Minibinder design against a Bacillales tyrosine kinase

The target is a non-specific protein-tyrosine kinase from Bacillales. Its site combines hydrophobic strands with neighboring helices and loops that carry several basic side chains. All structures and binding effects described here come from prediction, and none from experiment.

Target sequence: MPKLSTDSSITMQKNPNSPASEAYRSLRFNIDCSVFGREAKTITVTSSGRGEGKTTTAINLAVAYAQTGKKVVLVDADLRNPSIHLTFREDNAKGLTNYLANQSTWNEIVRESYIENLSFVTSGPAPQNPSGLLASHQMDVLLAELSATYDMVIVDTTSILTVTDAKIMATKCDGTLLIVKSGKVKRGIAKKVKEELHLANVNLIGVVMNEVKSDHASSYL

Starting binder, 63 residues: MKKFSKRLKKKFREFIRKGNQQMFVGKDDDFDLLEMLAIYDEVKDNPDASEEQKEQLKDILSD

The predicted pose of the binder on its target:
Amino acid sequence: MPKLSTDSSITMQKNPNSPASEAYRSLRFNIDCSVFGREAKTITVTSSGRGEGKTTTAINLAVAYAQTGKKVVLVDADLRNPSIHLTFREDNAKGLTNYLANQSTWNEIVRESYIENLSFVTSGPAPQNPSGLLASHQMDVLLAELSATYDMVIVDTTSILTVTDAKIMATKCDGTLLIVKSGKVKRGIAKKVKEELHLANVNLIGVVMNEVKSDHASSYL
Amino acid sequence: MKKFSKRLKKKFREFIRKGNQQMFVGKDDDFDLLEMLAIYDEVKDNPDASEEQKEQLKDILSD
């Protein structure tokens, strides 16, 4: 079993009774009870900055929904720093960018994971114009196809403030989750993110606040 | 100095007390909670924090 196993491990699968796993189940419940989340079929996951746990949250939320019996697809739309293929130990030769460039059908890019009810789409090869591909009509067509086939589509993307990719995806999806990490939030970031999302007319489901623990063993009990 | 509602200050204090991964889902209140977290992070364990920053944190942590 190769690299990234510890950092890319899926807590909901490996440690189902841990406090972190309970937090993901609570997040699922809160989304289902929220105004924008209760009927959302497509959810964009973004963050205020790098290293805030957005991808880990996207993966574990997808597992949390799959464990309820929902058919879930997790899409890697972080075309600049893709990682979903690493989590599932698959290559990244055929994925989202291949579909958006009309080189593959959506059936050819969707893969079943080892986790029941969970499928995924990797980013595919790095494109020359990531934001342009994500903005394309083909992305809207894909989201519609996935929404018709799956009960939940979870889209992992870039952070919201550095490039336009996440805002583009947020405007195309039913709802957006903003991931932030304790200790990394600077004054004024909340206002700036709120303004960016408001200008894009994005349906913010809510904010997920992650706290990093120096000893993961103590946080599981 | 920005003032936050008593309800939000209570939610924030519970977040800090628990100390683990916390997940909030909401709309307008979430950005105020983020601002409280930023203030907390600036002042907590910072000997160079201004008196205004320290007073802001005391207000956030008070009933």

The starting binder lays a short strand, residues 22 to 25, beside the target strand bearing Met209. Its second helix covers target Val180 and Val185 and reaches Arg187 and Lys194. This design is the current lead as the trials begin.

In trial 1, Val25Ile + Phe31Ile leaves the score about level. Binder residue 25 trades target Asn30, Ile31 and Ile205 for Val207 and Met209, making a backbone hydrogen bond to Val207. The smaller residue 31 keeps only target Lys194, losing Ala190, Val193 and Leu204. Gains and losses may cancel, and the current lead stands.

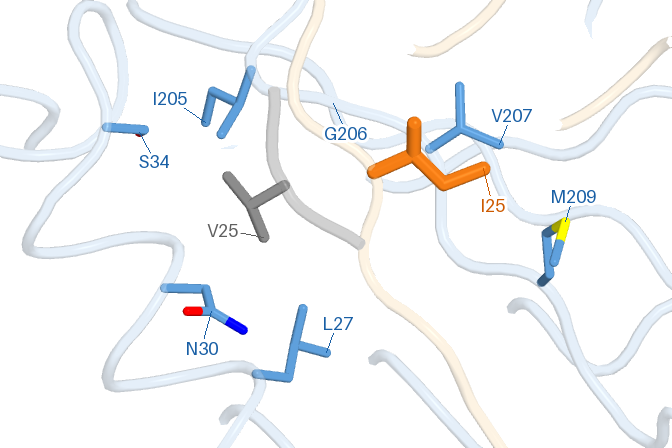
Val25Ile near target Val207 and Met209, with the old side chain gray, the new one orange and target residues blue. These views use one predicted model apiece and draw its polar contacts as dashes; the text counts only contacts that most of the models share.

Trial 2, Met23Phe + Phe24Ile, is computed to be neutral and is not kept. Binder residue 23 holds on to target Leu27 but shifts from Ala23, Tyr24 and Val208 toward Asn30, Ile31, Ile205 and Gly206. Binder Ile24 still touches target Met209 and adds a backbone bond to Val207. The strand seems to accept different hydrophobic shapes.

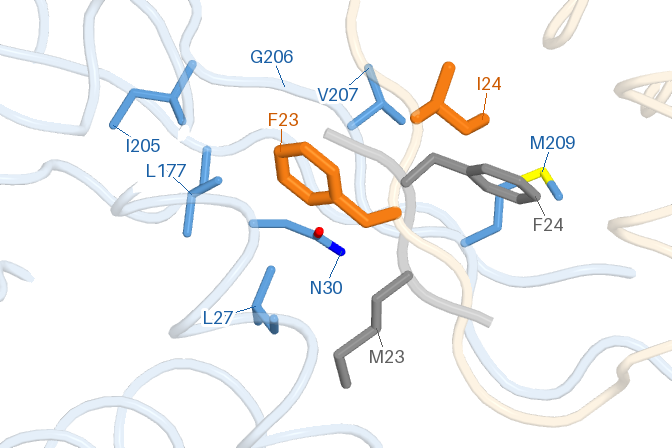
Met23Phe + Phe24Ile with target Leu27, Ile205, Val207 and Met209.

Leu34Val + Glu42Phe, in trial 3, has no clear predicted effect, so the current lead stays. The shorter binder Val34 leaves target Val180, Val185 and Met209, touching Ala190, Lys191 and Lys194. Binder residue 42 exchanges its salt bridge with target Arg187 for contact with Tyr220, suggesting that the bridge is dispensable here.

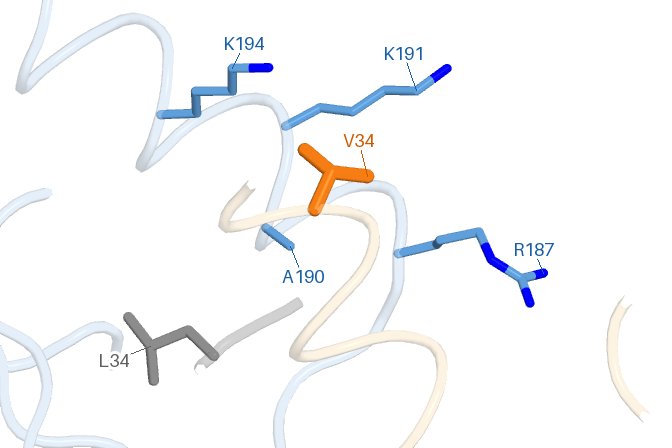
Leu34Val near target Ala190, Lys191 and Lys194, with the old binder laid onto the new pose.

Trial 4, Phe24Trp + Glu35Gln, is predicted to destabilize the complex and is dropped. Binder Phe24 had rested on target Met209, and binder Glu35 had paired with target Arg187. The variant cannot be placed reliably, so crowding by the larger ring is only a possibility.

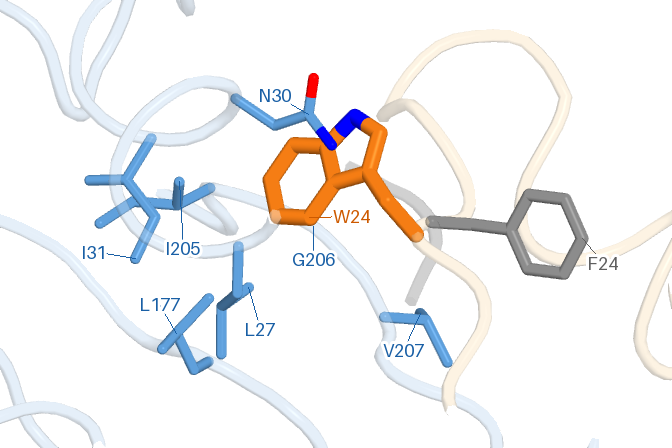
Phe24Trp with target Leu27, Leu177, Ile205 and Val207.

In trial 5, Phe31Leu + Glu35Ile ties with the current lead by the score and is set aside. Binder Leu31 keeps target Lys194 and Leu204, and exchanges Ala190 and Val193 for Leu197. Binder Ile35 lies against target Lys191 in place of the Arg187 salt bridge. Losing that charge is therefore unlikely to explain trial 4 alone.

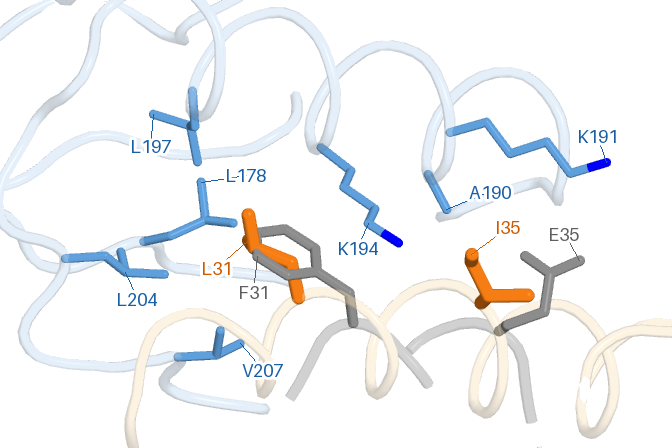
Phe31Leu + Glu35Ile with target Lys191, Lys194, Leu197 and Leu204.

Trial 6, Phe15Tyr + Gln21Met, is computed to make little difference and is not adopted. Binder residue 15 rests on target Met209 with either ring. Binder Met21 gives up a hydrogen bond to target Asn210 for packing against Ala23, Tyr24 and Val208, apparently an even exchange.

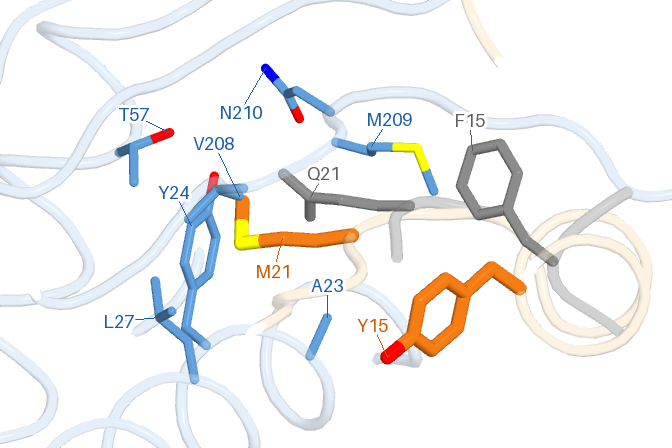
Gln21Met + Phe15Tyr with target Ala23, Tyr24, Val208, Met209 and Asn210.

For Phe24Gln + Asp30Asn, trial 7, predicted stability is about unchanged, and the current lead remains. The binder shifts, and its Gln24 leaves target Met209 to hydrogen-bond with Ser34 and the backbone of Asn30 and Ile31. Binder residue 30, still against target Val207, adds bonds to the backbone of Leu204 and Ile205. These amides may make up for the lost aromatic packing.

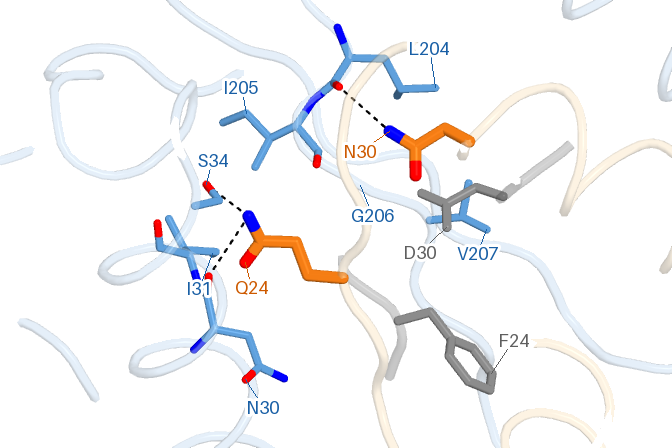
Phe24Gln + Asp30Asn with target Asn30, Ile31, Ser34, Leu204 and Ile205.

Trial 8, Phe15Met + Phe24Leu, also scores about even and is not kept. Both binder positions stay on target Met209, and Leu24 adds packing and a backbone bond with Val207. Aliphatic side chains appear to serve here as well as rings.

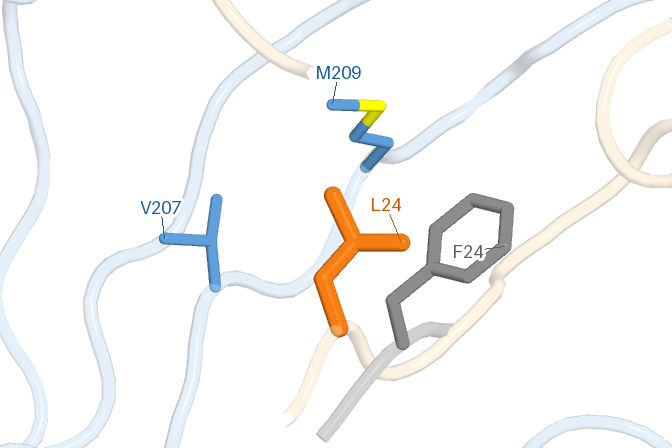
Phe24Leu beside target Val207 and Met209.

In trial 9, Gln21Lys + Leu34Gln is computed to be unfavorable and is discarded. No dependable binding arrangement emerges. The pair replaces the binder's hydrogen-bond partner for target Asn210 and puts a polar group where leucine covered target Val180, Val185, Ala190 and Met209. Either could be responsible.

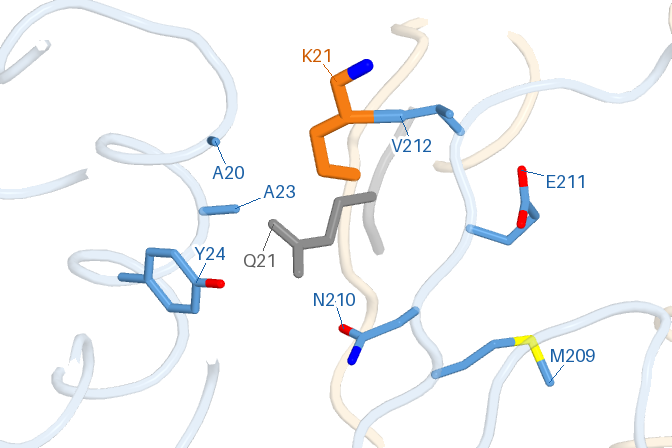
Gln21Lys with target Tyr24, Asn210 and Glu211.

Trial 10, Leu33Lys + Glu42Lys, is predicted to leave stability much as it was and is not retained. Binder residue 33 only grazes target Met209 in either form. Binder Lys42 loses the salt bridge to target Arg187 and finds no lasting partner, so both lysines may simply face solvent.

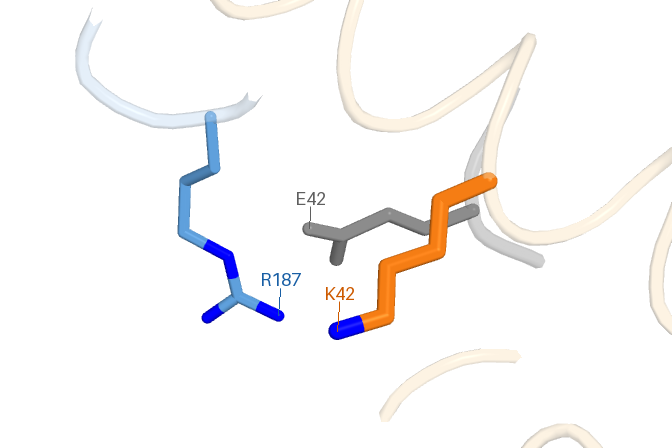
Glu42Lys and target Arg187.

Phe31Glu + Glu35Asp, in trial 11, is far superior by the score and becomes the current lead. Binder residue 31 gives up target Ala190, Val193 and Leu204 but stays against Lys194, while binder residue 35 moves its salt bridge from target Arg187 to Lys194. Elsewhere, binder Phe12, Phe15 and Gln21 gain contacts with target Met209, Asn210 and Pro19, respectively. Two acids plausibly suit the lysine's positive charge, though neither replacement is tested alone.

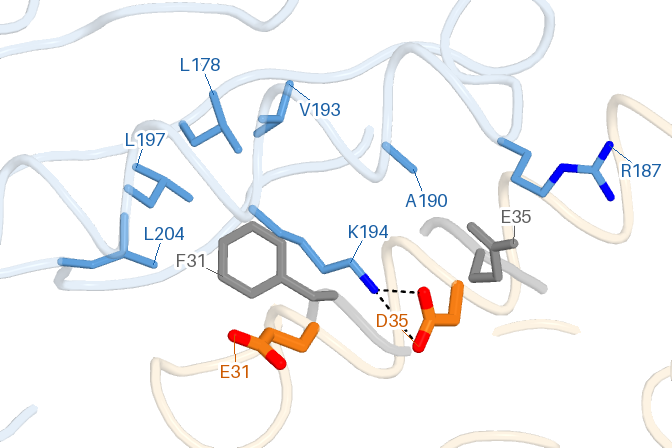
Phe31Glu + Glu35Asp with target Arg187, Ala190, Val193 and Lys194.

Trial 12, Glu42Ile + Gln53Glu, is inferior by the score and is dropped. Binder Ile42 still touches target Arg187 but loses the salt bridge, the hydrogen bond to its backbone and the contact with Lys186. Binder residue 53, previously unengaged, forms its own bridge to target Arg187. Glu42 may matter more in this lead than in the starting design, or an acid may suit position 53 poorly.

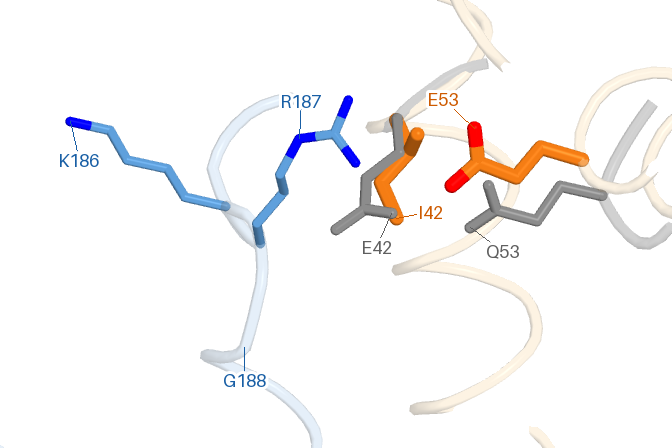
Glu42Ile + Gln53Glu with target Lys186 and Arg187.

In trial 13, Leu37Glu + Tyr40Trp is computed to be neutral, leaving the current lead in place. Binder Glu37 loses target Val180 but keeps Val185 and Met209, and hydrogen-bonds to Ser182 and the Gly183 backbone. Binder residue 40, once just brushing target Ser182, reaches Ala217 and Tyr220. The nearby polar loop may be what accommodates the acid.

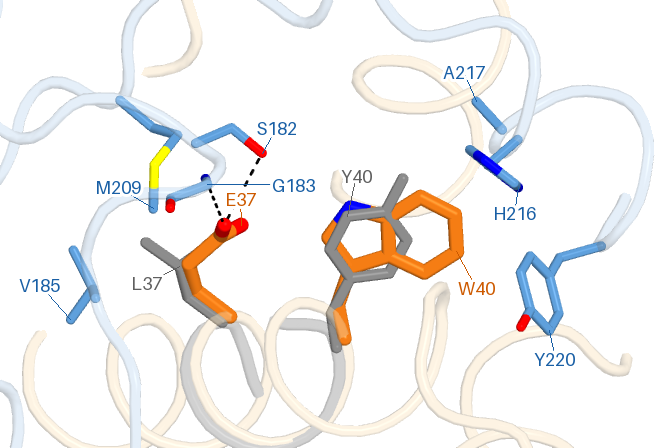
Leu37Glu + Tyr40Trp with target Ser182, Gly183, Ala217 and Tyr220.

Trial 14, Gln22Tyr + Ala38Gln, is predicted to destabilize the complex greatly and is discarded. In the current lead, binder Gln22 fits against target Ala23, Tyr24 and Val208 and hydrogen-bonds to Asn210, while binder Ala38 sits against target Lys186 and Arg187. Either larger side chain might crowd its site, but the variant's placement is too uncertain to tell.

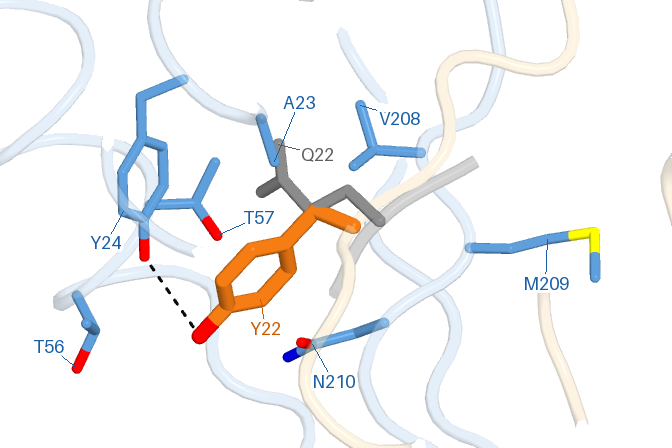
Gln22Tyr with target Ala23, Tyr24, Val208 and Asn210.

Gln22Gly + Asp35Gly, trial 15, is computed to be strongly unfavorable and is not kept. Binder Gly22 loses the glutamine's packing and its bond to target Asn210, and only skims Met209. Binder Gly35 loses the salt bridge to target Lys194. Glycine may also loosen both strand and helix.

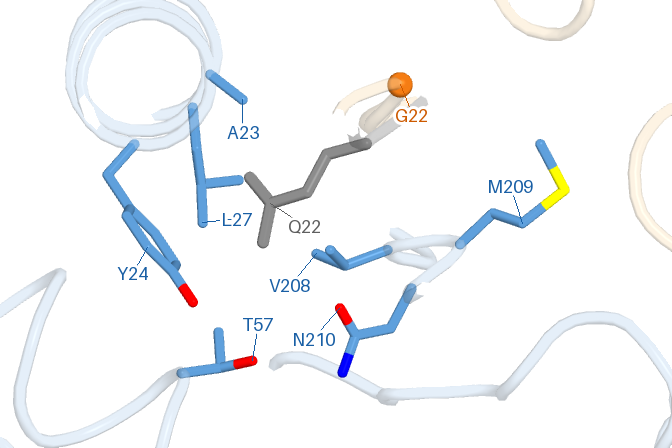
Gln22Gly with target Tyr24, Val208, Met209 and Asn210.

Trial 16, Gly19Tyr + Leu37Gln, is far inferior by the score and is dropped. Binder Gly19 had hardly met target Glu211, while binder Leu37 had covered target Val180, Ser182, Val185 and Met209. No trustworthy arrangement is found. Since glutamate was tolerated at 37, polarity alone is a weak explanation, and the binder's loop may need its glycine.

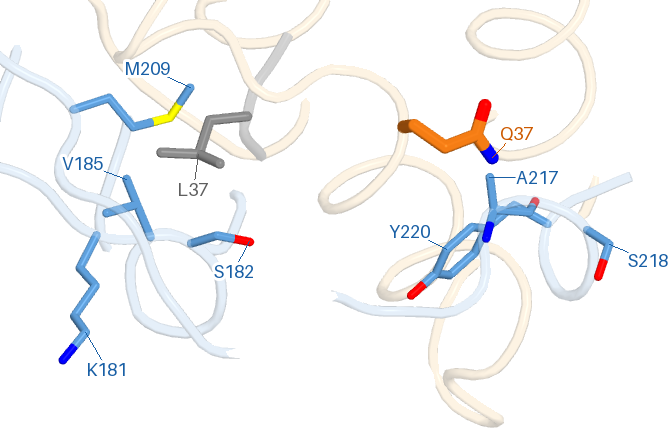
Leu37Gln near target Ser182, Val185 and Met209, with the variant laid onto the earlier design's pose.

In trial 17, Asp30Gly + Gln53Leu is predicted to stabilize the complex and becomes the current lead. Binder residue 30 leaves target Leu204 and only brushes Val207, while binder residue 53 goes from no lasting contact to resting on target Arg187. Binder Glu31 gains a hydrogen bond to target His198, and binder Phe24 and Lys27 reach target Leu177 and Val35. Removing an acid beside hydrophobic residues may help, as may leucine against the arginine's aliphatic stem, but their shares are unknown.

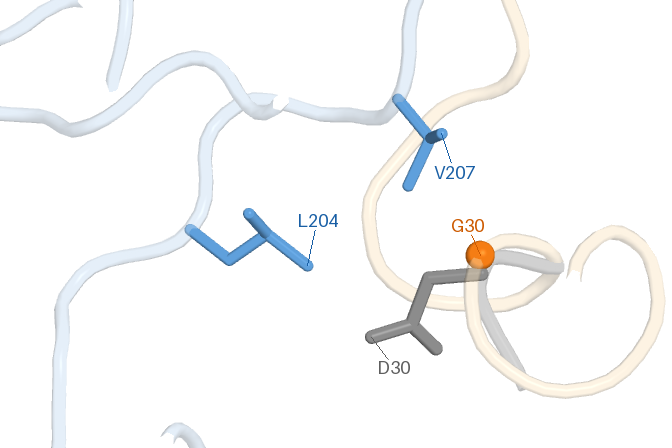
Asp30Gly beside target Leu204 and Val207.

The best design overall carries Asp30Gly + Phe31Glu + Glu35Asp + Gln53Leu. It is far superior to the start by the score, and its interface is predicted with confidence.

Final binder: MKKFSKRLKKKFREFIRKGNQQMFVGKDDGEDLLDMLAIYDEVKDNPDASEELKEQLKDILSD

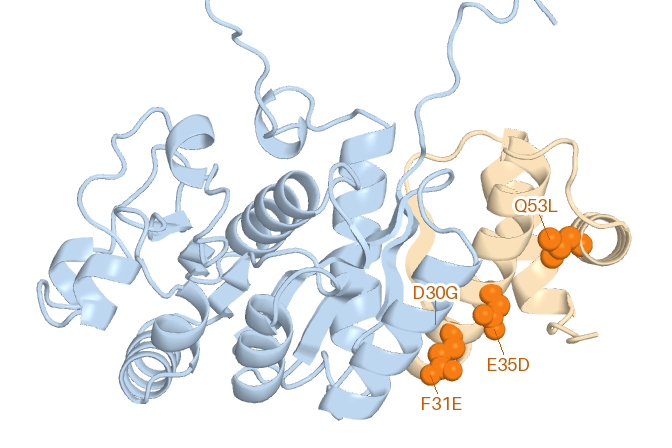
The final complex, with the target pale blue, the binder pale orange and side chains that differ from the start as orange spheres.

The predictions favor a binder strand whose residues 23 and 25 make backbone bonds to target Met209 and Val207, with glutamine at 22 bonding to target Asn210. Hydrophobic binder residues 12, 15, 33 and 37 gather around target Met209, and Phe24 and Leu34 cover target Leu177 and Leu178. Several of these positions tolerate other shapes or polar groups.

Around that core, the predictions favor acids at binder 31 and 35 facing target Lys194, with Asp41, Glu42 and Asp45 along the target stretch from Gly183 to Arg187. Glycine at binder 30 and leucine at 53 are favored together. Replacements to avoid, each seen only as part of a pair, include tryptophan at 24, tyrosine at 19 or 22, glycine at 22 or 35, and glutamine at 34, 37 or 38.